# An antibody Fv against a bacterial KTSC domain

The surface we set out from was a patchwork of strand, loop and a little helix, with charged side chains lying among hydrophobic ones. It belonged to a bacterial KTSC domain-containing protein, and an antibody Fv covered it with both heavy chain (HC) and light chain (LC). All structures and binding effects here were model predictions, and experiments might tell a different story.

Target sequence: MPVQQIRGSSAIERVAYNPLSRELSVWFSGRRRYIYSDVPAEIYQSLCEAGSAGRFVNSAVRGRFDCRADPPRRRYPD

Starting Fv: VH: DVQLQESGPSLVKPSQTLSLTCSVTGDSITNGRSSWIRKFPGNRLEYMGFVNFEGKTEYNPSLKSRISITRDTSKNQYYLDLNSVTTEDTATYYCANRQLKYWGQGTLVTVSA VL: DIVLTQSPATLSVTPGNSVSLSCRASQSIEFFLHWYQQKSHESPRLLIKYAKTLASGIPSRFSGSGSGTDFTLSINSVETEDFGMYFCQQSYDYIRTFGGGTKLEIK

Computed backbone of the complex, before any changes:
């Protein structure tokens, strides 16, 4: 699925949206990926057009969609 | 398939603590919000609060410090504690997840002397 | 709190006819409005999400419209299985709220 790199935002490094699953992935500074579930495509389109991705996510995404994160870092070499 | 099931007492005396458990199968409680909702006699629904994927909580201001929602991710369960109950807390209690897509069957809790 | 006002409180209809149920929000909630059906002794069932999107497994005779403060649930050609309570619910705020419900009953 396409990944969009974000420039000009100190809080968000990149975003990706899967239109089939309707999942919005957001990589925050510090490398933890947050996955927002059941996000309408219009929200993703607006995020891509926003002047600040970080402010958009905080004002229009947080709290409105279910969220999960990648597991806490606890890795074995494989 | 996602399934939620409430368990706990059906009768609680005034001033006691109402404690309920939600057992979740088919989904991890770390995948979103885990919510409690109640339905009063007369069909009024009230959202009570949630514990989110990180363990953080938000509560309905109407319940203030009487409510506590906790979880045990190893058991894939989450819990409701409602302190100092009165007869006005008599309701059917539901657990729900996934932006209220999946609901338990509900459990009637009666608060009576 | 965001108050959701549903009208009418009761709607009597003959099967085969169409109906519309109203939900009005006390402030703009954009499209963060969802519709549920609840039959006697059952849990709520999600019908419509985000004002207009039909939930999985829901018959196409159900549809939703509106944005901002005024929302409508429409049922084309009501069937006997459709009688029961209908609730709207907002997800704009962290603490969700529900409407007072509309009872759909047989005329």
């Amino acid at each position: 699925m396409p990944v969009q790199q974000i420039r000009g935002s100190s809080a968000i490094e990149r975003v990706a949206y899967n239109p089939l699953s309707r999942e919005l992935s957001v990589w925050f500074s510090g490398r933890r990926r947050y996955i927002y579930s059941d996000v309408p495509a219009e929200i993703y389109q607006s995020l891509c057009e926003a002047g600040s991705a970080g402010r958009f996510v905080n004002s229009a995404v947080r709290g409105r969609f279910d969220c999960r994160a990648d597991p806490p870092r606890r890795r074995y070499p494989d | 398939d996602v399934q939620l099931q409430e368990s706990g007492p059906s009768l609680v005396k005034p001033s006691q603590t109402l404690s309920l458990t939600c057992s979740v199968t088919g989904d991890s409680i770390t995948n979103g919000r885990s919510s409690w909702i109640r339905k009063f006699p007369g069909n009024r629904l009230e959202y009570m609060g949630f514990v989110n994927f990180e363990g953080k909580t938000e509560y309905n201001p109407s319940l203030k410090s009487r409510i506590s929602i906790t979880r045990d991710t190893s058991k894939n369960q989450y819990y409701l504690d409602l302190n100092s109950v009165t007869t006005e807390d008599t309701a059917t209690y539901y657990c729900a997840n996934r932006q209220l897509k999946y609901w338990g069957q509900g459990t009637l809790v009666t608060v009576s002397a | 709190d965001i108050v959701l006002t549903q009208s009418p409180a009761t709607l009597s209809v003959t099967p085969g006819n169409s109906v519309s149920l109203s939900c009005r929000a006390s402030q703009s909630i954009e499209f963060f409005l969802h519709w549920y059906q609840q039959k006697s002794h059952e849990s709520p069932r999600l019908l419509i999400k985000y004002a207009k999107t039909l939930a999985s497994g829901i018959p196409s005779r159900f549809s939703g419209s509106g944005s901002g403060t005024d929302f409508t649930l429409s049922i084309n050609s009501v069937e006997t299985e459709d009688f029961g309570m209908y609730f709207c619910q907002q997800s704009y705020d962290y603490i969700r709220t529900f409407g007072g419900g509309t009872k759909l009953e047989i005329k």

Numbering ran sequentially along each chain, without an antibody scheme; residues lacking an HC or LC label are the target's. Each variant was made from, and compared with, the best design so far, our baseline.

## The heavy-chain loops and their neighbours

We began in CDR-H2, with HC phenylalanine 53 to glutamine and HC glutamate 54 to glutamine. With these in place, the target was predicted to be engaged far worse than by the baseline. HC Phe53 had rested against Tyr34, Cys67 and Arg68, while HC Glu54 hydrogen-bonded to Tyr34. The variant could not be placed reliably. Losing the ring was a plausible cause, but the replacements came together.

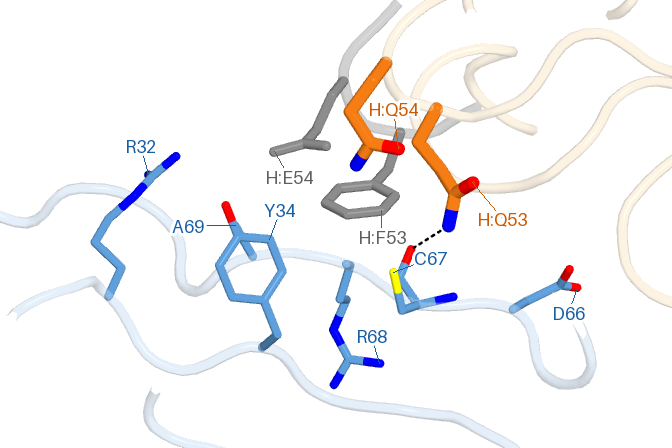
HC Gln53 and Gln54 near Tyr34, Cys67 and Arg68, with old side chains gray, new ones orange and target residues blue. Here and below, any dashes link polar atoms that lie close in one sampled model; the text goes by what most predictions agree on, which may be fewer bonds.

What HC glycine 32 to proline and LC phenylalanine 32 to tyrosine produced was far weaker predicted binding. The glycine, in CDR-H1, had grazed Asp66 and Cys67; the phenylalanine, in CDR-L1, had lain against Arg64 and Phe65. No dependable arrangement emerged. Proline restricts the backbone and tyrosine adds a hydroxyl, and either could have interfered.

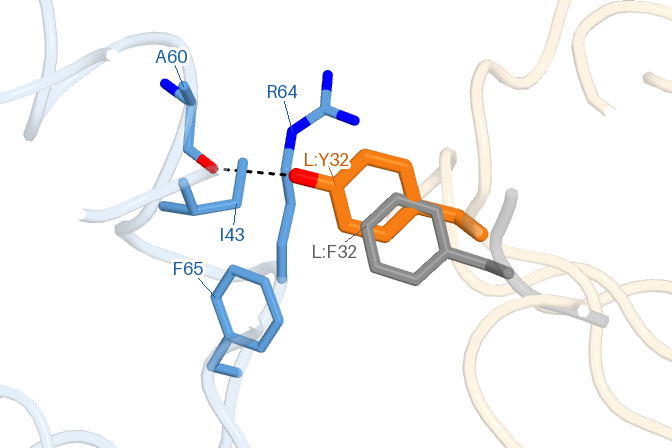
LC phenylalanine 32 to tyrosine, beside Ile43, Arg64 and Phe65.

The pairing of HC serine 34 to tryptophan with HC asparagine 52 to aspartate underperformed the baseline in the prediction, and its position on the target was uncertain. Neither original residue, in CDR-H1 and CDR-H2 respectively, had touched the target steadily, so contacts did not explain the loss.

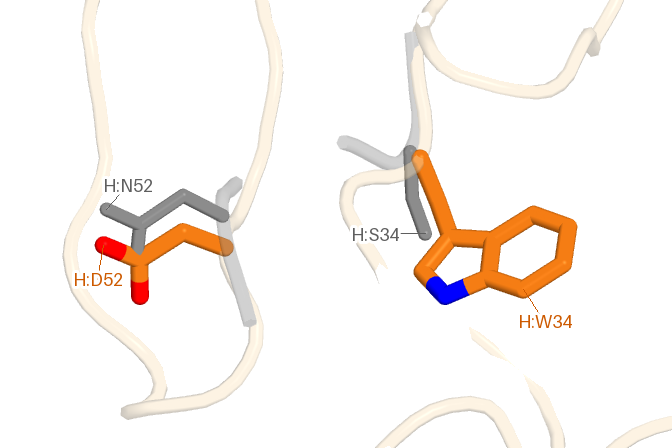
HC Trp34 and Asp52 overlaid on the baseline's pose, with no target residue near enough to draw.

## CDR-H1 at Gly63 and Asp66

With HC arginine 33 to tyrosine, the target was engaged about as well as by the baseline, according to the model. The arginine had touched Gly63 and hydrogen-bonded to its backbone, while its own backbone bonded to Asp66. Tyrosine preserved all this and also leaned on Asp66. Elsewhere, HC Gln99 lost a hydrogen bond to Asp66 and LC Phe31 left Pro40. The positive charge seemed dispensable, and we kept the baseline.

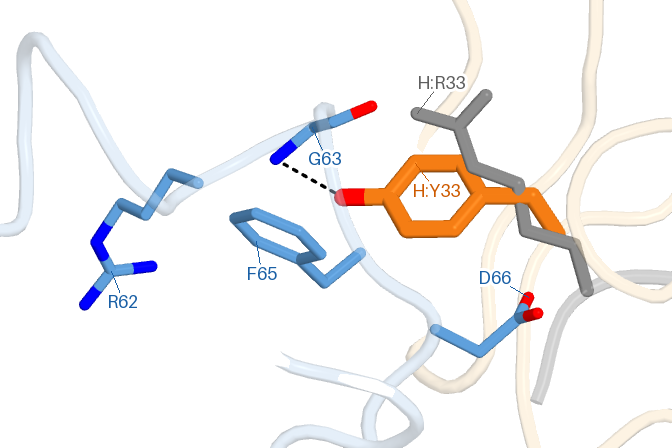
HC arginine 33 to tyrosine, near Arg62, Gly63, Phe65 and Asp66.

Taking HC arginine 33 to leucine produced tighter predicted binding, and this became the baseline. Leucine kept only the backbone bond to Asp66. Around it, however, HC Gly32 gained a backbone-to-backbone bond with Cys67, HC Gln99 bonded to the Arg64 backbone, and LC Phe31 reached Glu42. The costs included the HC Gln99 side-chain bond to Asp66 and the salt bridge from LC Glu30 to Arg64. Perhaps the shorter side chain let the loops settle better against the target's main chain.

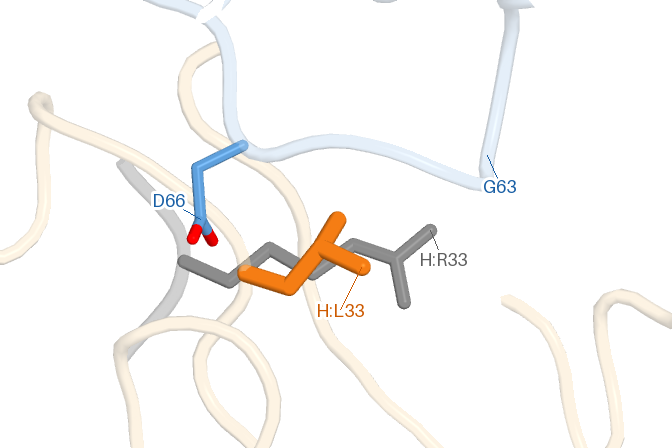
HC arginine 33 to leucine, next to Gly63 and Asp66.

## Rings and arginines in both chains

A variant combining LC phenylalanine 31 to tyrosine and LC phenylalanine 32 to serine fell far below the baseline in predicted binding. LC Phe31 had covered Pro40, Glu42 and Ile43, and LC Phe32 had covered Ile43, Arg64 and Phe65. Afterwards the model found no convincing placement. Both replacements brought polarity to a largely hydrophobic patch, and serine also removed a ring, but their effects could not be separated.

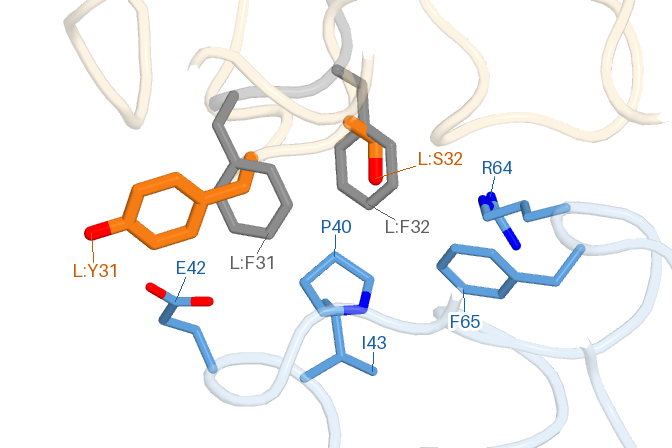
LC Tyr31 and Ser32 facing Pro40, Glu42, Ile43, Arg64 and Phe65.

With HC phenylalanine 53 to arginine, the modelled Fv engaged the target far worse, and had no trustworthy position. This time the ring over Tyr34, Cys67 and Arg68 was the only thing replaced. A flexible, charged chain presumably made a poor substitute for that flat surface, especially beside another arginine.

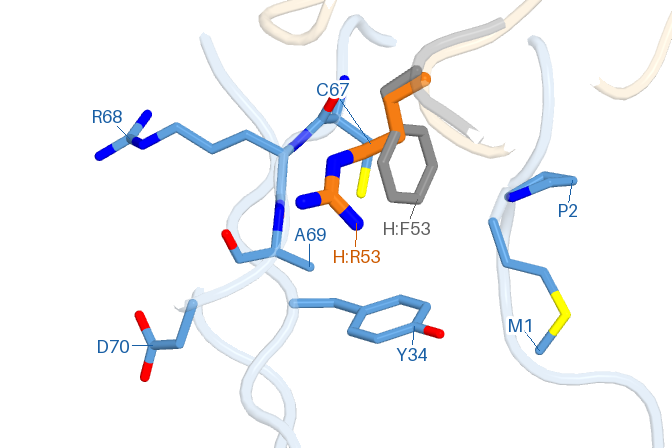
HC Arg53 overlaid on the baseline's pose, near Tyr34, Cys67 and Arg68.

What LC arginine 96 to alanine gave us was much weaker predicted binding, again with the complex unresolved. This CDR-L3 arginine had hydrogen-bonded to the Gly63 backbone. Alanine has neither the reach nor a side-chain donor, so it probably removed an anchor.

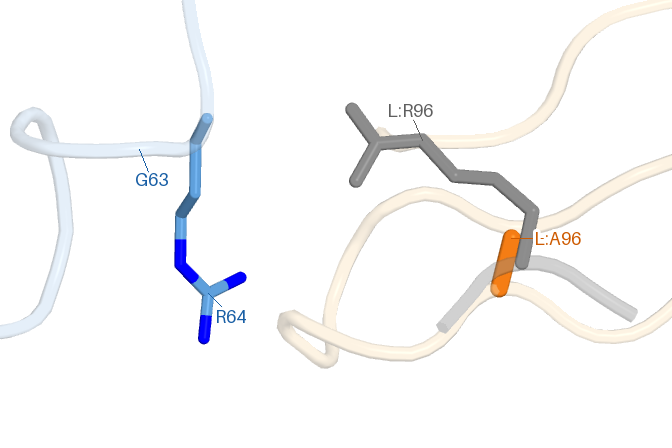
LC arginine 96 to alanine, opposite Gly63 and Arg64.

On its own, LC phenylalanine 32 to methionine was computed to trail the baseline by a wide margin. The contacts with Ile43, Arg64 and Phe65 gave way to an uncertain arrangement. Methionine is hydrophobic too, which suggested that the ring's shape and rigidity mattered.

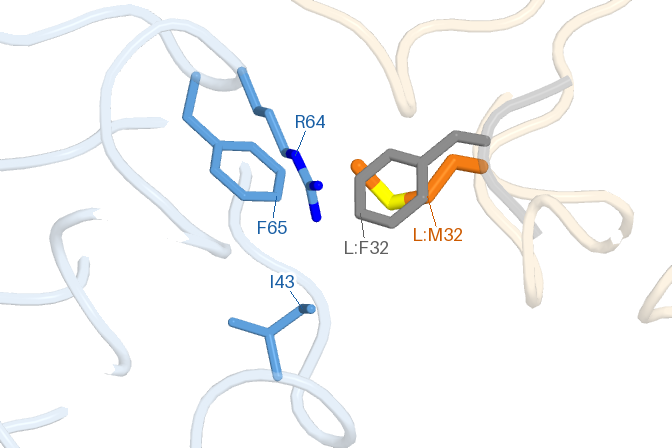
LC phenylalanine 32 to methionine, among Ile43, Arg64 and Phe65.

With HC arginine 98 to tyrosine in CDR-H3, predicted engagement was far worse, and the Fv could not be located with confidence. The arginine had only brushed Ser37 and Asp66, too little to explain the result. It may have supported the loop or supplied useful charge near the aspartate.

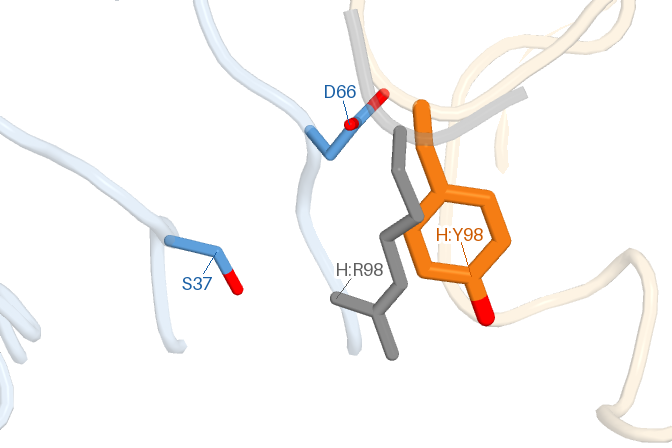
HC arginine 98 to tyrosine, near Ser37 and Asp66.

## Along the strand at Cys67 and Arg68

Changing HC asparagine 31 to serine left predicted binding essentially unaltered, and the baseline stood. Both residues merely skimmed Asp66, Cys67 and Arg68, so this edge of CDR-H1 apparently accepted either small polar side chain.

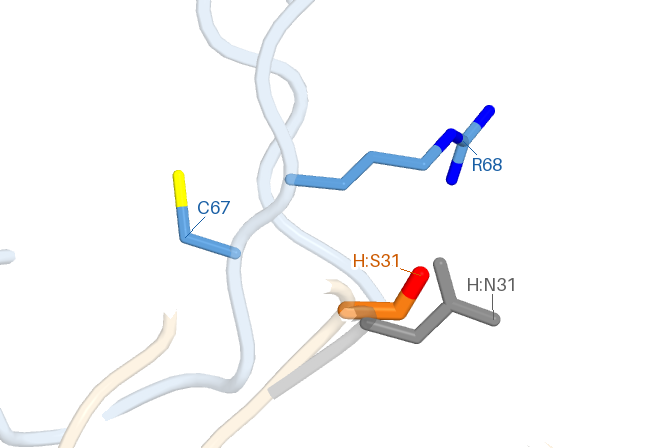
HC asparagine 31 to serine, beside Cys67 and Arg68.

The replacement of HC phenylalanine 53 to glutamate greatly underperformed the baseline in the model, with no reliable complex. A negative charge might have suited Arg68, but it could not supply the ring's broad contact with Tyr34 and Cys67. Glutamate, arginine and glutamine (the last in a pair) had all fared poorly here, pointing to a need for nonpolar surface.

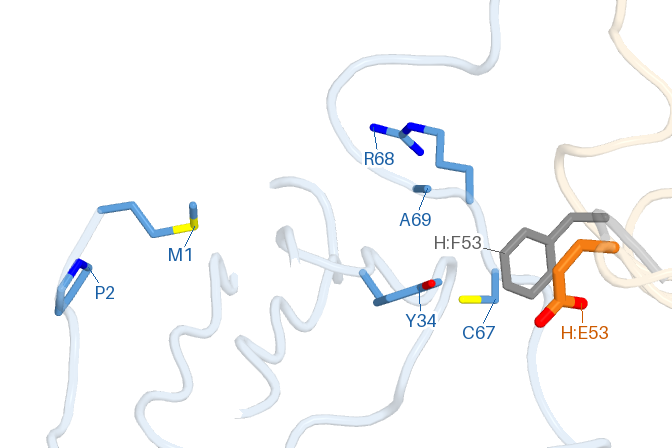
HC phenylalanine 53 to glutamate, near Tyr34, Cys67 and Arg68.

## Around the loop from Arg62 to Asp66

With HC glutamine 99 to asparagine and LC tyrosine 94 to threonine, the target was predicted to be engaged better, and both were carried forward. In CDR-H3, the shorter asparagine stopped pressing on Phe65 and Asp66, but kept the hydrogen bond to the Arg64 backbone and its own backbone bond to Asp66. In CDR-L3, threonine stayed on Gly63 and let go of Arg62. LC Arg96 gained a bond to the Arg64 backbone. Less bulk may have allowed a better fit, though neither replacement could be credited alone.

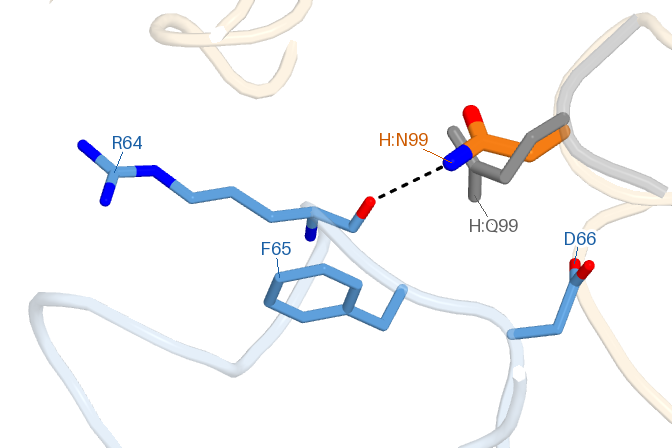
HC glutamine 99 to asparagine, beside Arg64, Phe65 and Asp66.

What LC tyrosine 50 to phenylalanine produced was much the same predicted binding, so we retained tyrosine. Either ring at this CDR-L2 position lay against Pro40 and Phe65, suggesting that the hydroxyl contributed little.

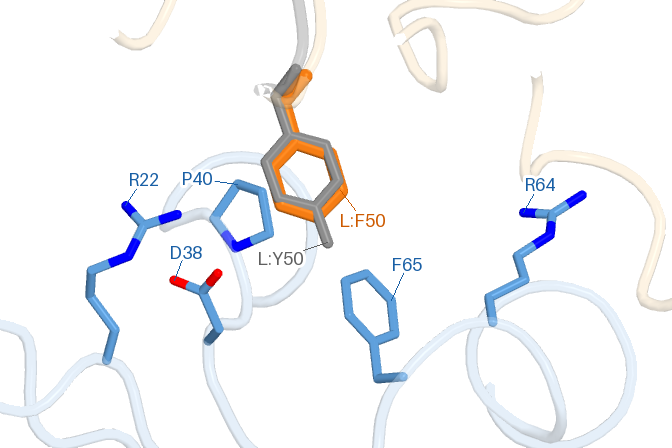
LC tyrosine 50 to phenylalanine, near Asp38, Pro40 and Phe65.

Set against the baseline, HC leucine 33 to tyrosine came out worse in the prediction. Tyrosine kept the backbone bond to Asp66 and added contact with Asp66 and Cys67, while LC Lys49 and LC Tyr50 gained interactions with Asp38. But HC Asn99 lost both its hydrogen bonds, LC Phe32 left Ile43, and HC Arg98 came near the like charge of Arg68. Tyrosine had earlier only matched arginine; both larger residues may have hindered the fit that leucine allowed.

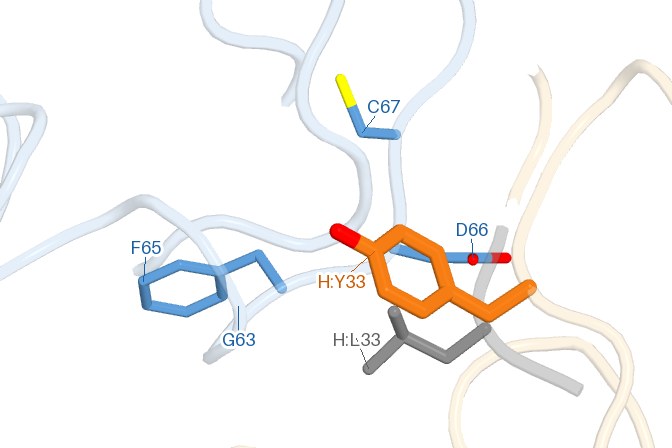
HC leucine 33 to tyrosine, near Gly63, Phe65, Asp66 and Cys67.

With HC glutamate 54 to aspartate, the target was engaged better in the model, and the replacement was kept. Glutamate had touched and hydrogen-bonded to Tyr34. Aspartate, one carbon shorter, formed a salt bridge with Arg62 instead, and HC Leu33 gained contact with Gly63. The same charge had apparently found a more suitable partner.

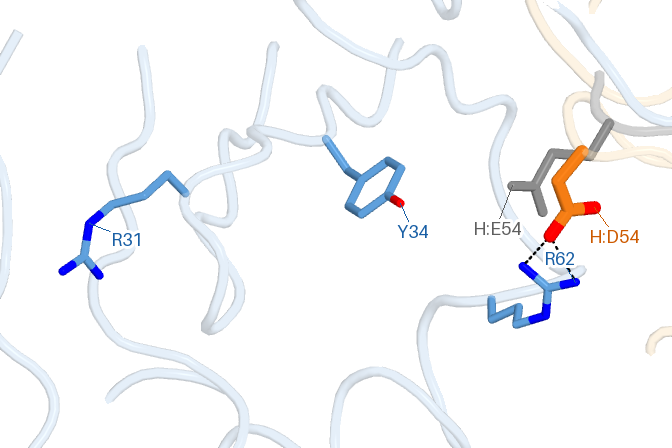
HC glutamate 54 to aspartate, with Arg31, Tyr34 and Arg62.

## The interface as a whole

That variant was the best overall, carrying HC Leu33, HC Asp54, HC Asn99 and LC Thr94. It was predicted to bind far better than the starting Fv, with a confidently modelled interface.

Final Fv: VH: DVQLQESGPSLVKPSQTLSLTCSVTGDSITNGLSSWIRKFPGNRLEYMGFVNFDGKTEYNPSLKSRISITRDTSKNQYYLDLNSVTTEDTATYYCANRNLKYWGQGTLVTVSA VL: DIVLTQSPATLSVTPGNSVSLSCRASQSIEFFLHWYQQKSHESPRLLIKYAKTLASGIPSRFSGSGSGTDFTLSINSVETEDFGMYFCQQSYDTIRTFGGGTKLEIK

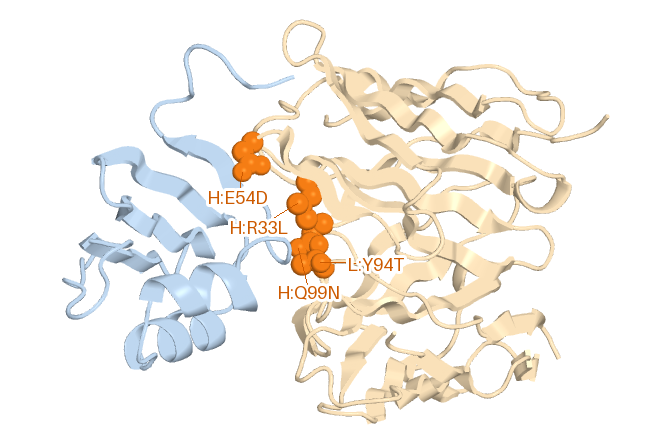
The final complex, with the target pale blue, the binder pale orange and side chains differing from the start as orange spheres.

Its unchanged HC residues also reached the target's tail: HC Thr30 touched Tyr76, and framework HC Arg71 and HC Thr73 bonded to Asp78, despite the like charge of HC Asp72 nearby. No variant tested these contacts.

So what did this target want? The predictions favored phenylalanine at HC 53 over Tyr34, Cys67 and Arg68, phenylalanine at LC 32 against Ile43, Arg64 and Phe65, and either tested ring at LC 50. They favored hydrogen bonds along the stretch from Gly63 to Cys67, from LC Arg96, HC Asn99 and the backbone of HC Gly32 and HC Leu33. Shorter side chains did well around that stretch: leucine at HC 33, aspartate at HC 54 facing Arg62, and HC Asn99 paired with LC Thr94. The predictions argued against charge at HC 53, losing the ring at LC 32, bulk at HC 33, and the replacements tried for LC Arg96 and HC Arg98, however lightly the latter touched the target.